Nanobody variants against the protein component of bacterial ribonuclease P

The nanobody covered a surface of the bacterial ribonuclease P protein component where strands bearing hydrophobic and aromatic side chains met helices and loops rich in lysine, arginine and glutamine. Every structure and every effect on binding described here came from computation, not experiment.

Target sequence: MPECFAQHERIKRKTDFQRVYQEGSKRVSSSFILYSTIEQGRSYCRLGITASRKVGNAVVRNRCKRVLREIFRRHKPLLPQGMDIVVVVRRAMTEKRYHEILDEFCCALS

Starting nanobody: QVQLVESGGGVVQPGRSLRLSCAASGFTGDMFYNGWYRQAPGKQRELVASIEGVDSIINYADSVKGRFTISRDNSKNTMYLQMNSLKPEDTAVYYCATSHNPESDGYDYWGQGTQVTVSS

Co-folded model of the target and the binder:
């Protein structure tokens, strides 16, 4: 399986981000704010990541995105079908290890 | 269409307090950027207080530090400015501004303003 996070599993459109911010369930942690909603008629989950320039430079922001994509890729079989997840990265995430972020992610979705 | 409506302005004596409110309608969700600005007659609009970004970093103009407090309640789509120990130089039209986009570099929506007059 060379691709574990397909393009159709990515939330890219601004209107999709806005819908999840407005309609989704919100969970706050030190590393991020997680918004989620379940979409009827779709079996796969999607992930969108927002990391503003206040979080850090491009290298820092890209590391945060890679970590969250890895967590999603490995844990999406345990998620409800059709879930849209948007993660808004907080600056504190940049100081965290993978396992800390994973624990926060799993807790936010439990 | 997002609309911001300020309230709570008025005429007060020096040393008194006012609480401004700014309610957003037409868009639901979290406000990620909130600002209060003011404009006195003949002067440019200046920042009074802001809450910025997902980490809610708060900034104040030097002239209001210790006297004014900005806050927000995302469950009510409302932001507030508590103005204590008011001085005549605080007389101005006060404007609220907000962005509901966590990636915004500024404010997308502005209120029409509310007058605050501090006079003896």
């Amino acid at each position: 399986m060379p691709e574990c996070f397909a393009q159709h599993e990515r939330i890219k459109r601004k209107t999709d981000f806005q819908r999840v911010y407005q309609e989704g369930s919100k969970r706050v942690s030190s590393s991020f704010i997680l918004y989620s909603t379940i979409e009827q008629g779709r079996s796969y989950c999607r992930l969108g990541i927002t990391a503003s320039r206040k979080v850090g430079n491009a290298v820092v922001r890209n590391r945060c995105k890679r970590v969250l994509r890895e967590i999603f890729r490995r844990h999406k079989p345990l998620l409800p079908q059709g879930m849209d997840i948007v993660v808004v990265v907080r600056r504190a995430m940049t100081e965290k290890r993978y396992h800390e972020i994973l624990d926060e992610f799993c807790c936010a979705l439990s | 269409q997002v609309q911001l409506v300020e309230s709570g302005g008025g005429v007060v004596q020096p040393g008194r307090s006012l609480r401004l409110s700014c309610a957003a309608s037409g868009f639901t969700g979290d406000m990620f950027y909130n600002g209060w600005y003011r404009q006195a007659p003949g002067k440019q609009r200046e920042l009074v207080a802001s809450i910025e970004g997902v980490d809610s970093i708060i900034n104040y103009a030097d002239s209001v530090k210790g006297r004014f407090t900005i806050s927000r309640d995302n469950s009510k789509n409302t932001m507030y400015l508590q103005m204590n120990s008011l001085k005549p130089e605080d007389t101005a039209v006060y404007y609220c501004a907000t962005s509901h986009n966590p990636e915004s570099d500024g404010y997308d929506y502005w209120g029409q303003g509310t007058q605050v007059t501090v006079s003896s």

Numbering runs sequentially along each chain, not by an antibody scheme. At the start, the binder's CDR1 lay against target Gln22, Lys26, Tyr35 and Lys54, its CDR2 against Ile33, Lys54, Val88, Arg90 and Arg91, and its CDR3 against Tyr21, Thr50 and Val88. Each design was made from the best one so far, the template, and compared with it.

The first design combined G29S and D30S in CDR1, and its predicted affinity was lower than the template's. Binder Gly29 had grazed target Tyr21 and Gln22, while Asp30 had rested against target Lys26 and Tyr35, with a salt bridge to the first and a hydrogen bond to the second. The variant could not be placed reliably. Losing the charge was a plausible cause, though the swaps were not separated.

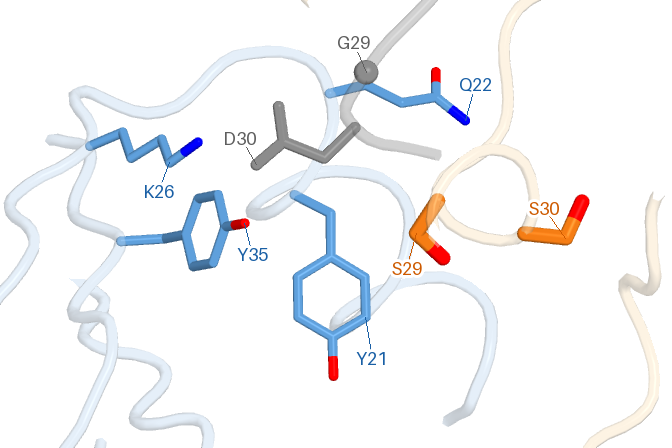
D30S and G29S on the earlier design's pose near target Tyr21, Gln22, Lys26 and Tyr35, with old side chains gray, new ones orange and target residues blue. Only one of the repeated predictions is pictured each time, with dashes for its possible hydrogen bonds; the text counts only contacts that most of the models share.

Computed against the template, E52D in CDR2 came out strongly positive for binding. Binder Glu52 had formed a salt bridge with target Lys54, and the shorter aspartate paired with both Lys54 and Arg91, apparently placing its charge better between them. Binder Phe32 gained contact with target Tyr21, Val54 left target Ile33 and gained a backbone hydrogen bond to Arg90, and Asp55 gave up its Arg90 salt bridge and settled against Arg91. This design became the template.

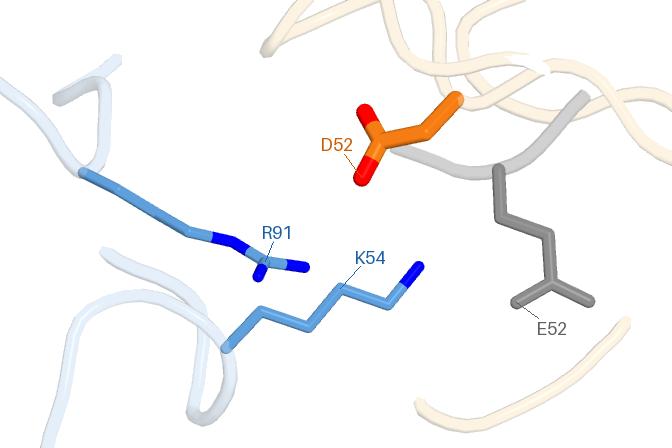
E52D with target Lys54 and Arg91.

Against the target, the S56A variant was predicted to perform on par with the template, which was kept. Binder Ser56 in CDR2 had hydrogen-bonded to target Arg90, which alanine only brushed, so that bond seemed to contribute little.

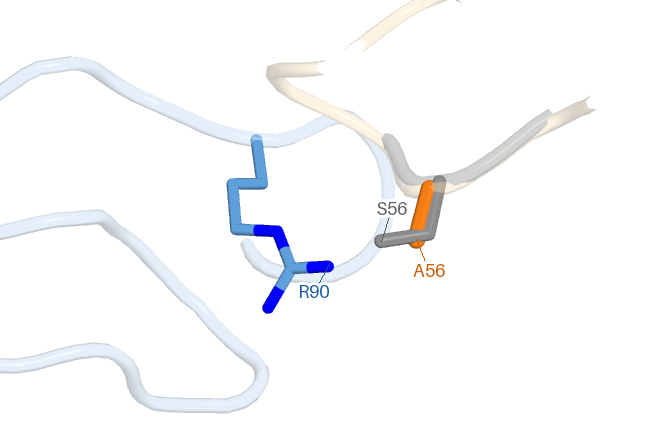
S56A with target Arg90.

What T28S and D30Y did to modelled binding was weaken it greatly. Binder Thr28 had only skimmed target Gln22, whereas Asp30 had engaged Lys26 and Tyr35. No dependable pose emerged. A bulky neutral ring in place of a small acid was the likelier culprit, but the threonine swap could not be excluded.

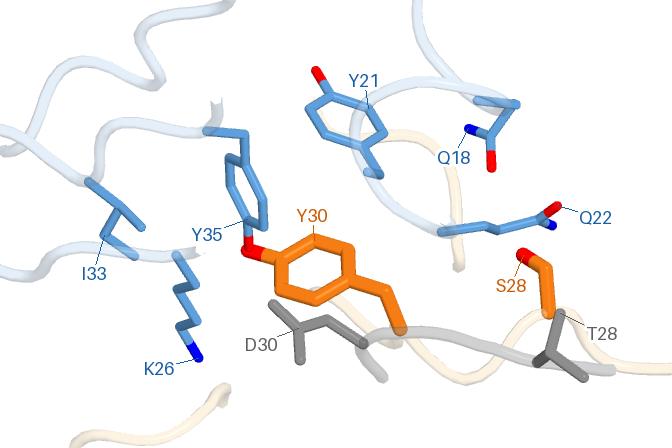
D30Y and T28S on the earlier design's pose, near target Gln22, Lys26 and Tyr35.

For D30E with Y33F, both in CDR1, the predicted effect was unfavorable. Binder Glu30 kept the salt bridge to target Lys26 and contact with Tyr35, but lost the hydrogen bond and the close fit against the lysine. Binder Phe33 leaned on target Lys54, where tyrosine had grazed Ser52 and Lys54. The longer acid may have fitted less well, though either swap could have been responsible.

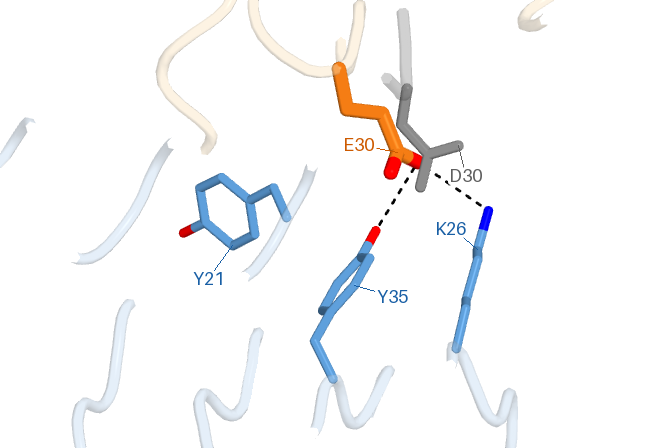
D30E with target Tyr21, Lys26 and Tyr35.

Next came T28L, which lowered predicted affinity relative to the template. Like threonine, leucine scarcely reached target Gln22. Over in CDR2, binder Asp52 and Asp55 lost their salt bridges to target Arg91, and Ser56 its hydrogen bond to Arg90. The local contacts did not explain those distant changes.

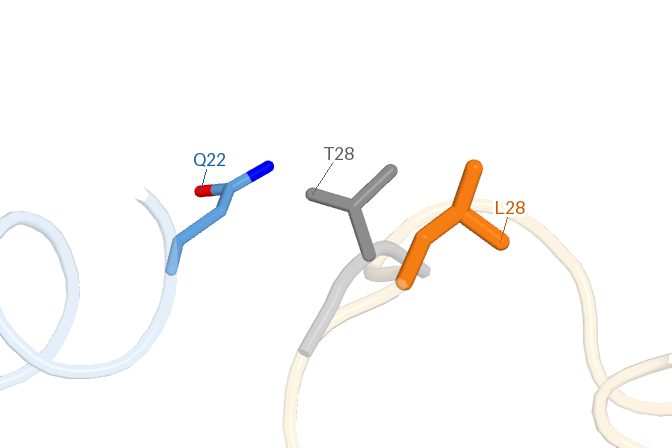
T28L with target Gln22.

The computed outcome of D30Y with P102F was strongly negative for binding. Binder Pro102 in CDR3 had nestled against target Tyr21, Thr50 and Val88, and the variant had no trustworthy pose. Phenylalanine may have been too large for a site that suited a compact, rigid ring, but the Asp30 charge was removed too.

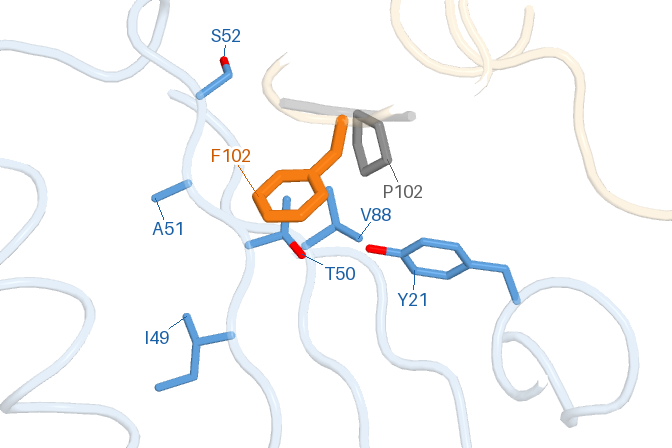
P102F on the earlier design's pose, near target Tyr21, Thr50 and Val88.

The D55L variant was expected to perform far worse than the template. Binder Asp55 had lain against target Arg91, pairing with its charge and hydrogen-bonding to its backbone. A leucine side chain can form neither bond, which probably explained why this single swap left no reliable pose.

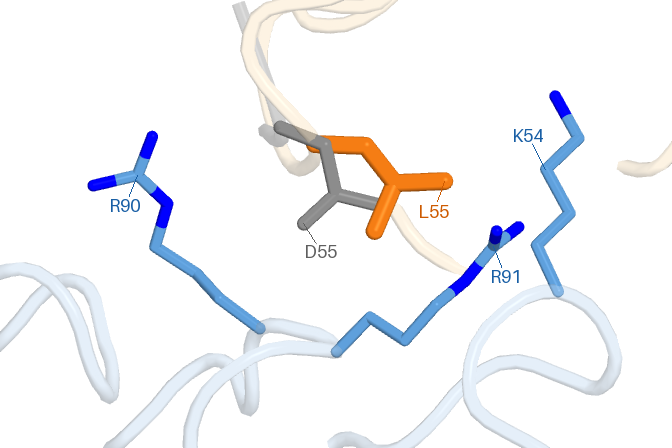
D55L with target Lys54, Arg90 and Arg91.

Together, P102I and D105Q in CDR3 weakened predicted binding sharply. Binder Pro102 had sat on target Tyr21, Thr50 and Val88, and Asp105 had formed a salt bridge with target Arg53. The variant's placement was uncertain, and lost rigidity, lost charge or both could have been the cause.

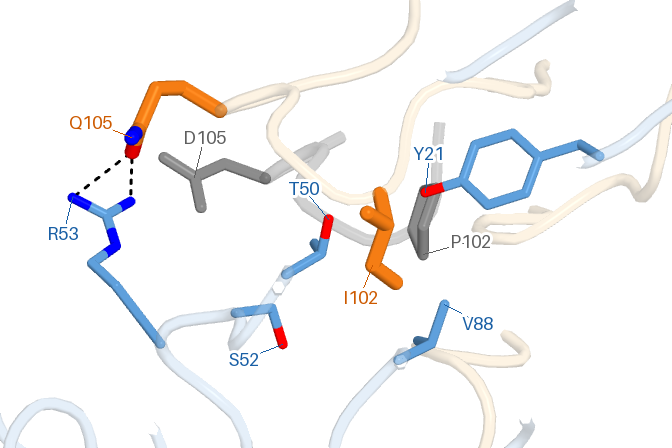
P102I and D105Q with target Tyr21, Thr50, Arg53 and Val88.

For V54D, the modelled effect was highly unfavorable. Binder Val54 had pressed against target Val88 and Arg90, with a backbone hydrogen bond to the latter. Aspartate yielded no convincing pose. Despite the nearby arginine, this spot appeared to need a nonpolar side chain, since burying a charge beside valine is costly.

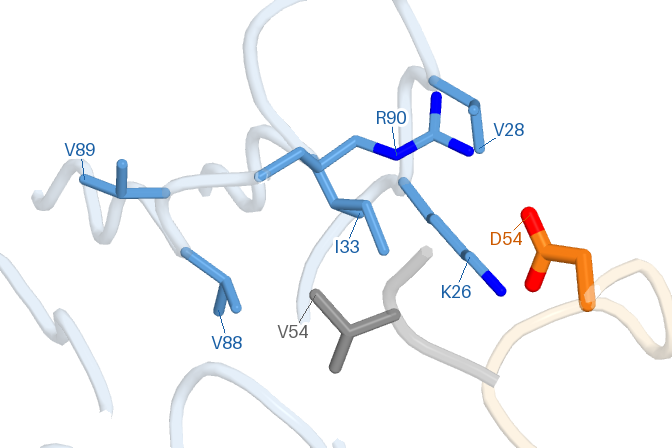
V54D on the earlier design's pose, near target Ile33, Val88 and Arg90.

Another design paired D30F with P102Y, and its predicted affinity fell far below the template's. Aromatic rings replaced both the binder's acid at target Lys26 and Tyr35 and its proline at Tyr21, Thr50 and Val88. No pose could be trusted, and crowding at either site was plausible.

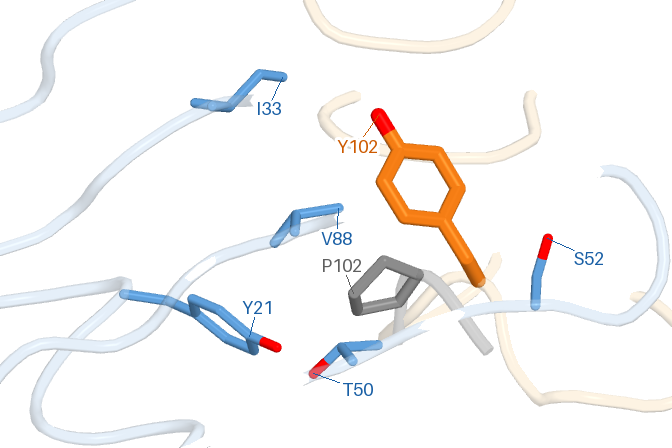
P102Y on the earlier design's pose, near target Tyr21, Thr50 and Val88.

Computed against the template, D30K with V54M was strongly negative for binding. The model settled on no clear pose. Lysine presumably put a positive charge beside target Lys26, where the salt bridge had been, and the long, flexible methionine may have fitted target Val88 and Arg90 less neatly than valine.

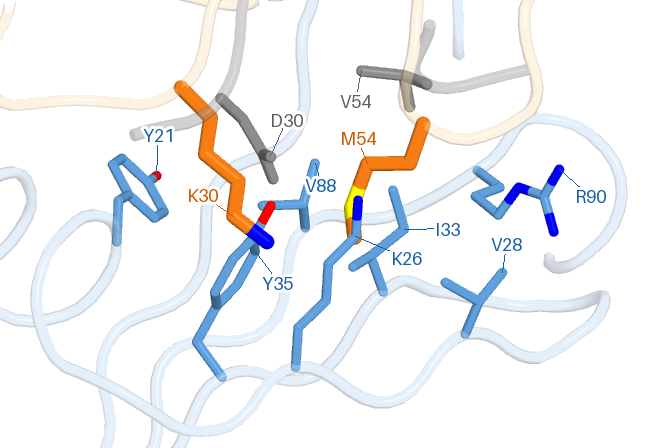
V54M and D30K on the earlier design's pose, near target Lys26, Tyr35, Val88 and Arg90.

The T28V variant was predicted to perform far worse than the template. Valine replaced a hydroxyl with a methyl group and kept the same faint contact with target Gln22. Binder Asp52 lost its salt bridge to target Arg91 and Ser56 its bond to Arg90, while Asp55 gained a salt bridge to Arg90. Nothing at the swapped position's contacts accounted for so large a drop.

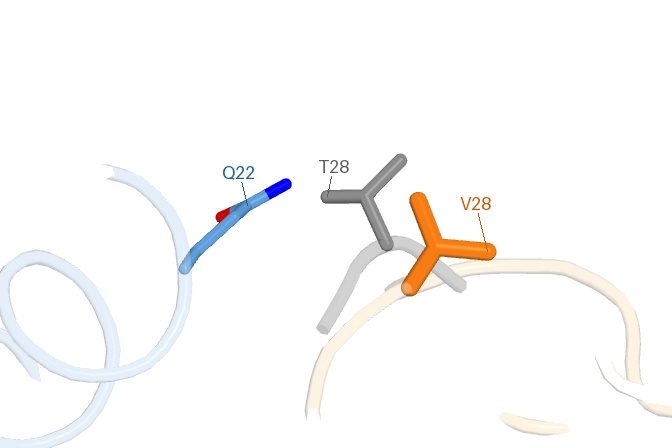
T28V with target Gln22.

What F27Y and V54I did to predicted binding was strengthen it. Binder Phe27 in CDR1 had hardly met target Gln22, whereas tyrosine lay against Gln18 and Gln22 and hydrogen-bonded to Gln18. Binder Ile54 kept valine's contacts with target Val88 and Arg90, including the backbone bond. The new contacts suggested that a polar ring suited the glutamines, although neither swap was tested alone. This design became the template.

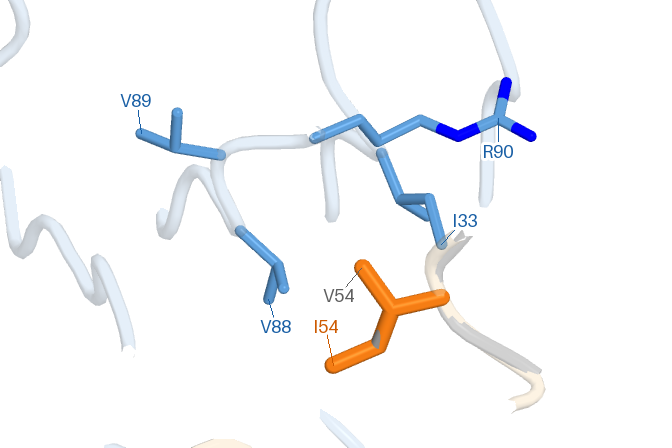
V54I with target Ile33, Val88 and Arg90.

For Y27F with D52S, the computed effect was highly unfavorable. Neither new residue held a lasting contact, so the hydrogen bond to target Gln18 was gone. Binder Asp52 had only grazed target Lys54 and Arg91 in this template, but its charge may still have helped. Binder Asp55 also lost its Arg91 salt bridge while settling against Arg90, and Phe32 left target Val88.

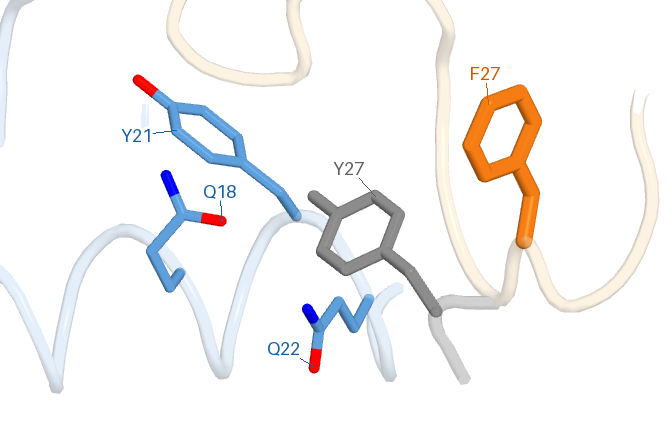
Y27F with target Gln18, Tyr21 and Gln22.

With G29F, predicted affinity dropped far below the template's. Binder Gly29 had brushed target Tyr21 and Gln22, and phenylalanine found no stable partner. Binder Tyr27 lost its hydrogen bond to target Gln18, and Asp30 its close fit against Lys26 and Tyr35, suggesting that CDR1 relied on glycine's small size or backbone freedom.

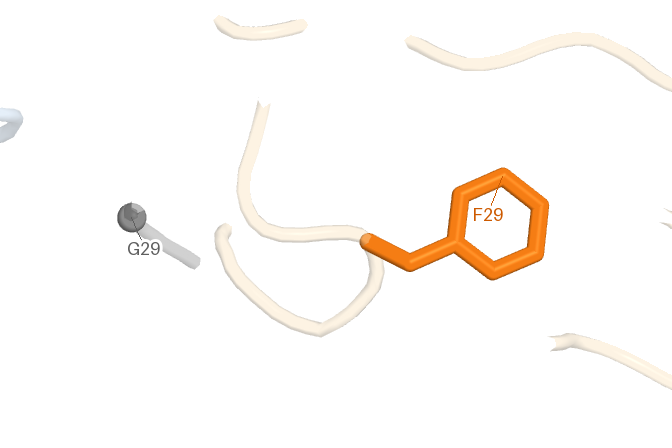
G29F with the old binder laid onto the new pose and no target residue near enough to draw.

The computed outcome of S56Y with I57Y in CDR2 was strongly negative for binding. Binder Tyr56 lost serine's slight contact with target Arg90, while Tyr57 lay against Arg91, which isoleucine had only skimmed. Binder Asp55 gained a salt bridge to Arg90. These contacts left the decline unexplained.

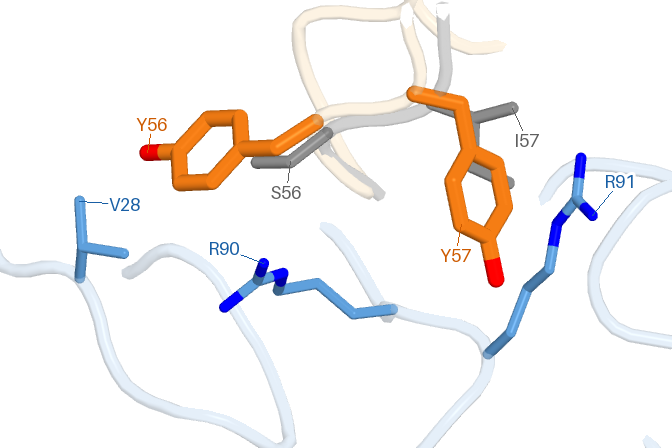
S56Y and I57Y with target Val28, Arg90 and Arg91.

The variant carrying Y27L and T28S was expected to perform worse than the template. Binder Leu27 kept none of tyrosine's hold on target Gln18 and Gln22, and Phe32 slipped off target Val88. Binder Ser28 sat closer against Gln22 than threonine had, apparently without making up the difference.

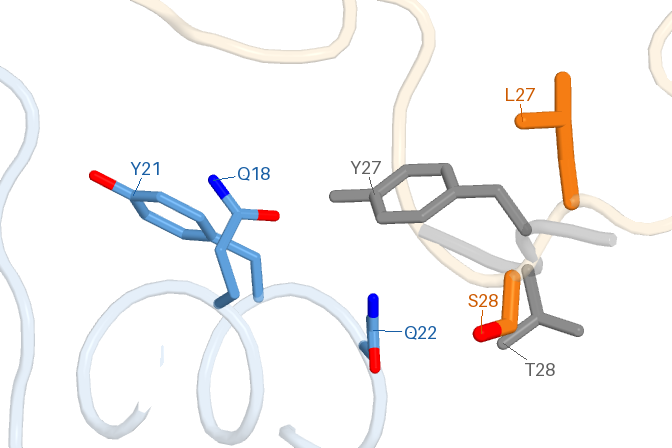
Y27L and T28S with target Gln18, Tyr21 and Gln22.

The best design overall carried F27Y, E52D and V54I. It was predicted to bind far better than the start, with a confidently modelled interface.

Final nanobody: QVQLVESGGGVVQPGRSLRLSCAASGYTGDMFYNGWYRQAPGKQRELVASIDGIDSIINYADSVKGRFTISRDNSKNTMYLQMNSLKPEDTAVYYCATSHNPESDGYDYWGQGTQVTVSS

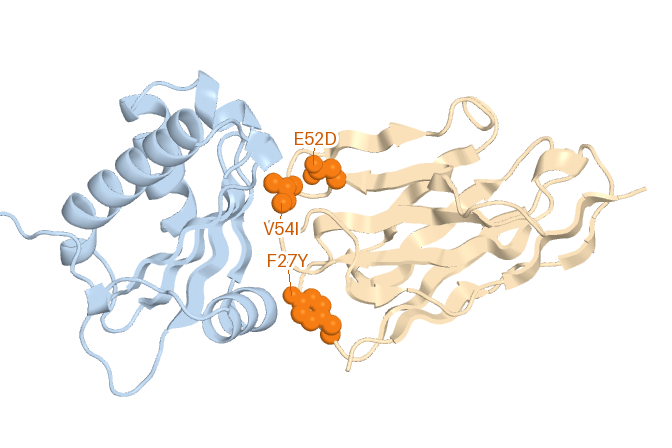
The whole final complex, with the target pale blue, the binder pale orange and side chains that differ from the start as orange spheres.

The predictions favored short acids facing this target's basic residues: binder Asp30 at target Lys26 and Tyr35, Asp55 at Arg91, and Asp52 near Lys54 and Arg91, though that last contact was faint in the final model. They also favored a branched nonpolar residue at binder position 54, against target Val88 and Arg90, and, alongside Ile54, a tyrosine at 27 that could hydrogen-bond to target Gln18. Binder Phe32 and Pro102 covered target Tyr21 and Val88, while binder Tyr33, His100, Glu103 and Asp105 met target Lys54, Gln18, Thr50 and Arg53, respectively. None of these six was tested alone.

The predictions disfavored an acid at binder position 54, leucine at 55, bulk at 29, nonpolar replacements for Thr28 and paired tyrosines at 56 and 57. Every design that replaced Asp30 or Pro102 also fared worse, always with a second swap present. Thr28 and Gly29 appeared worth keeping even though they made little contact with the target.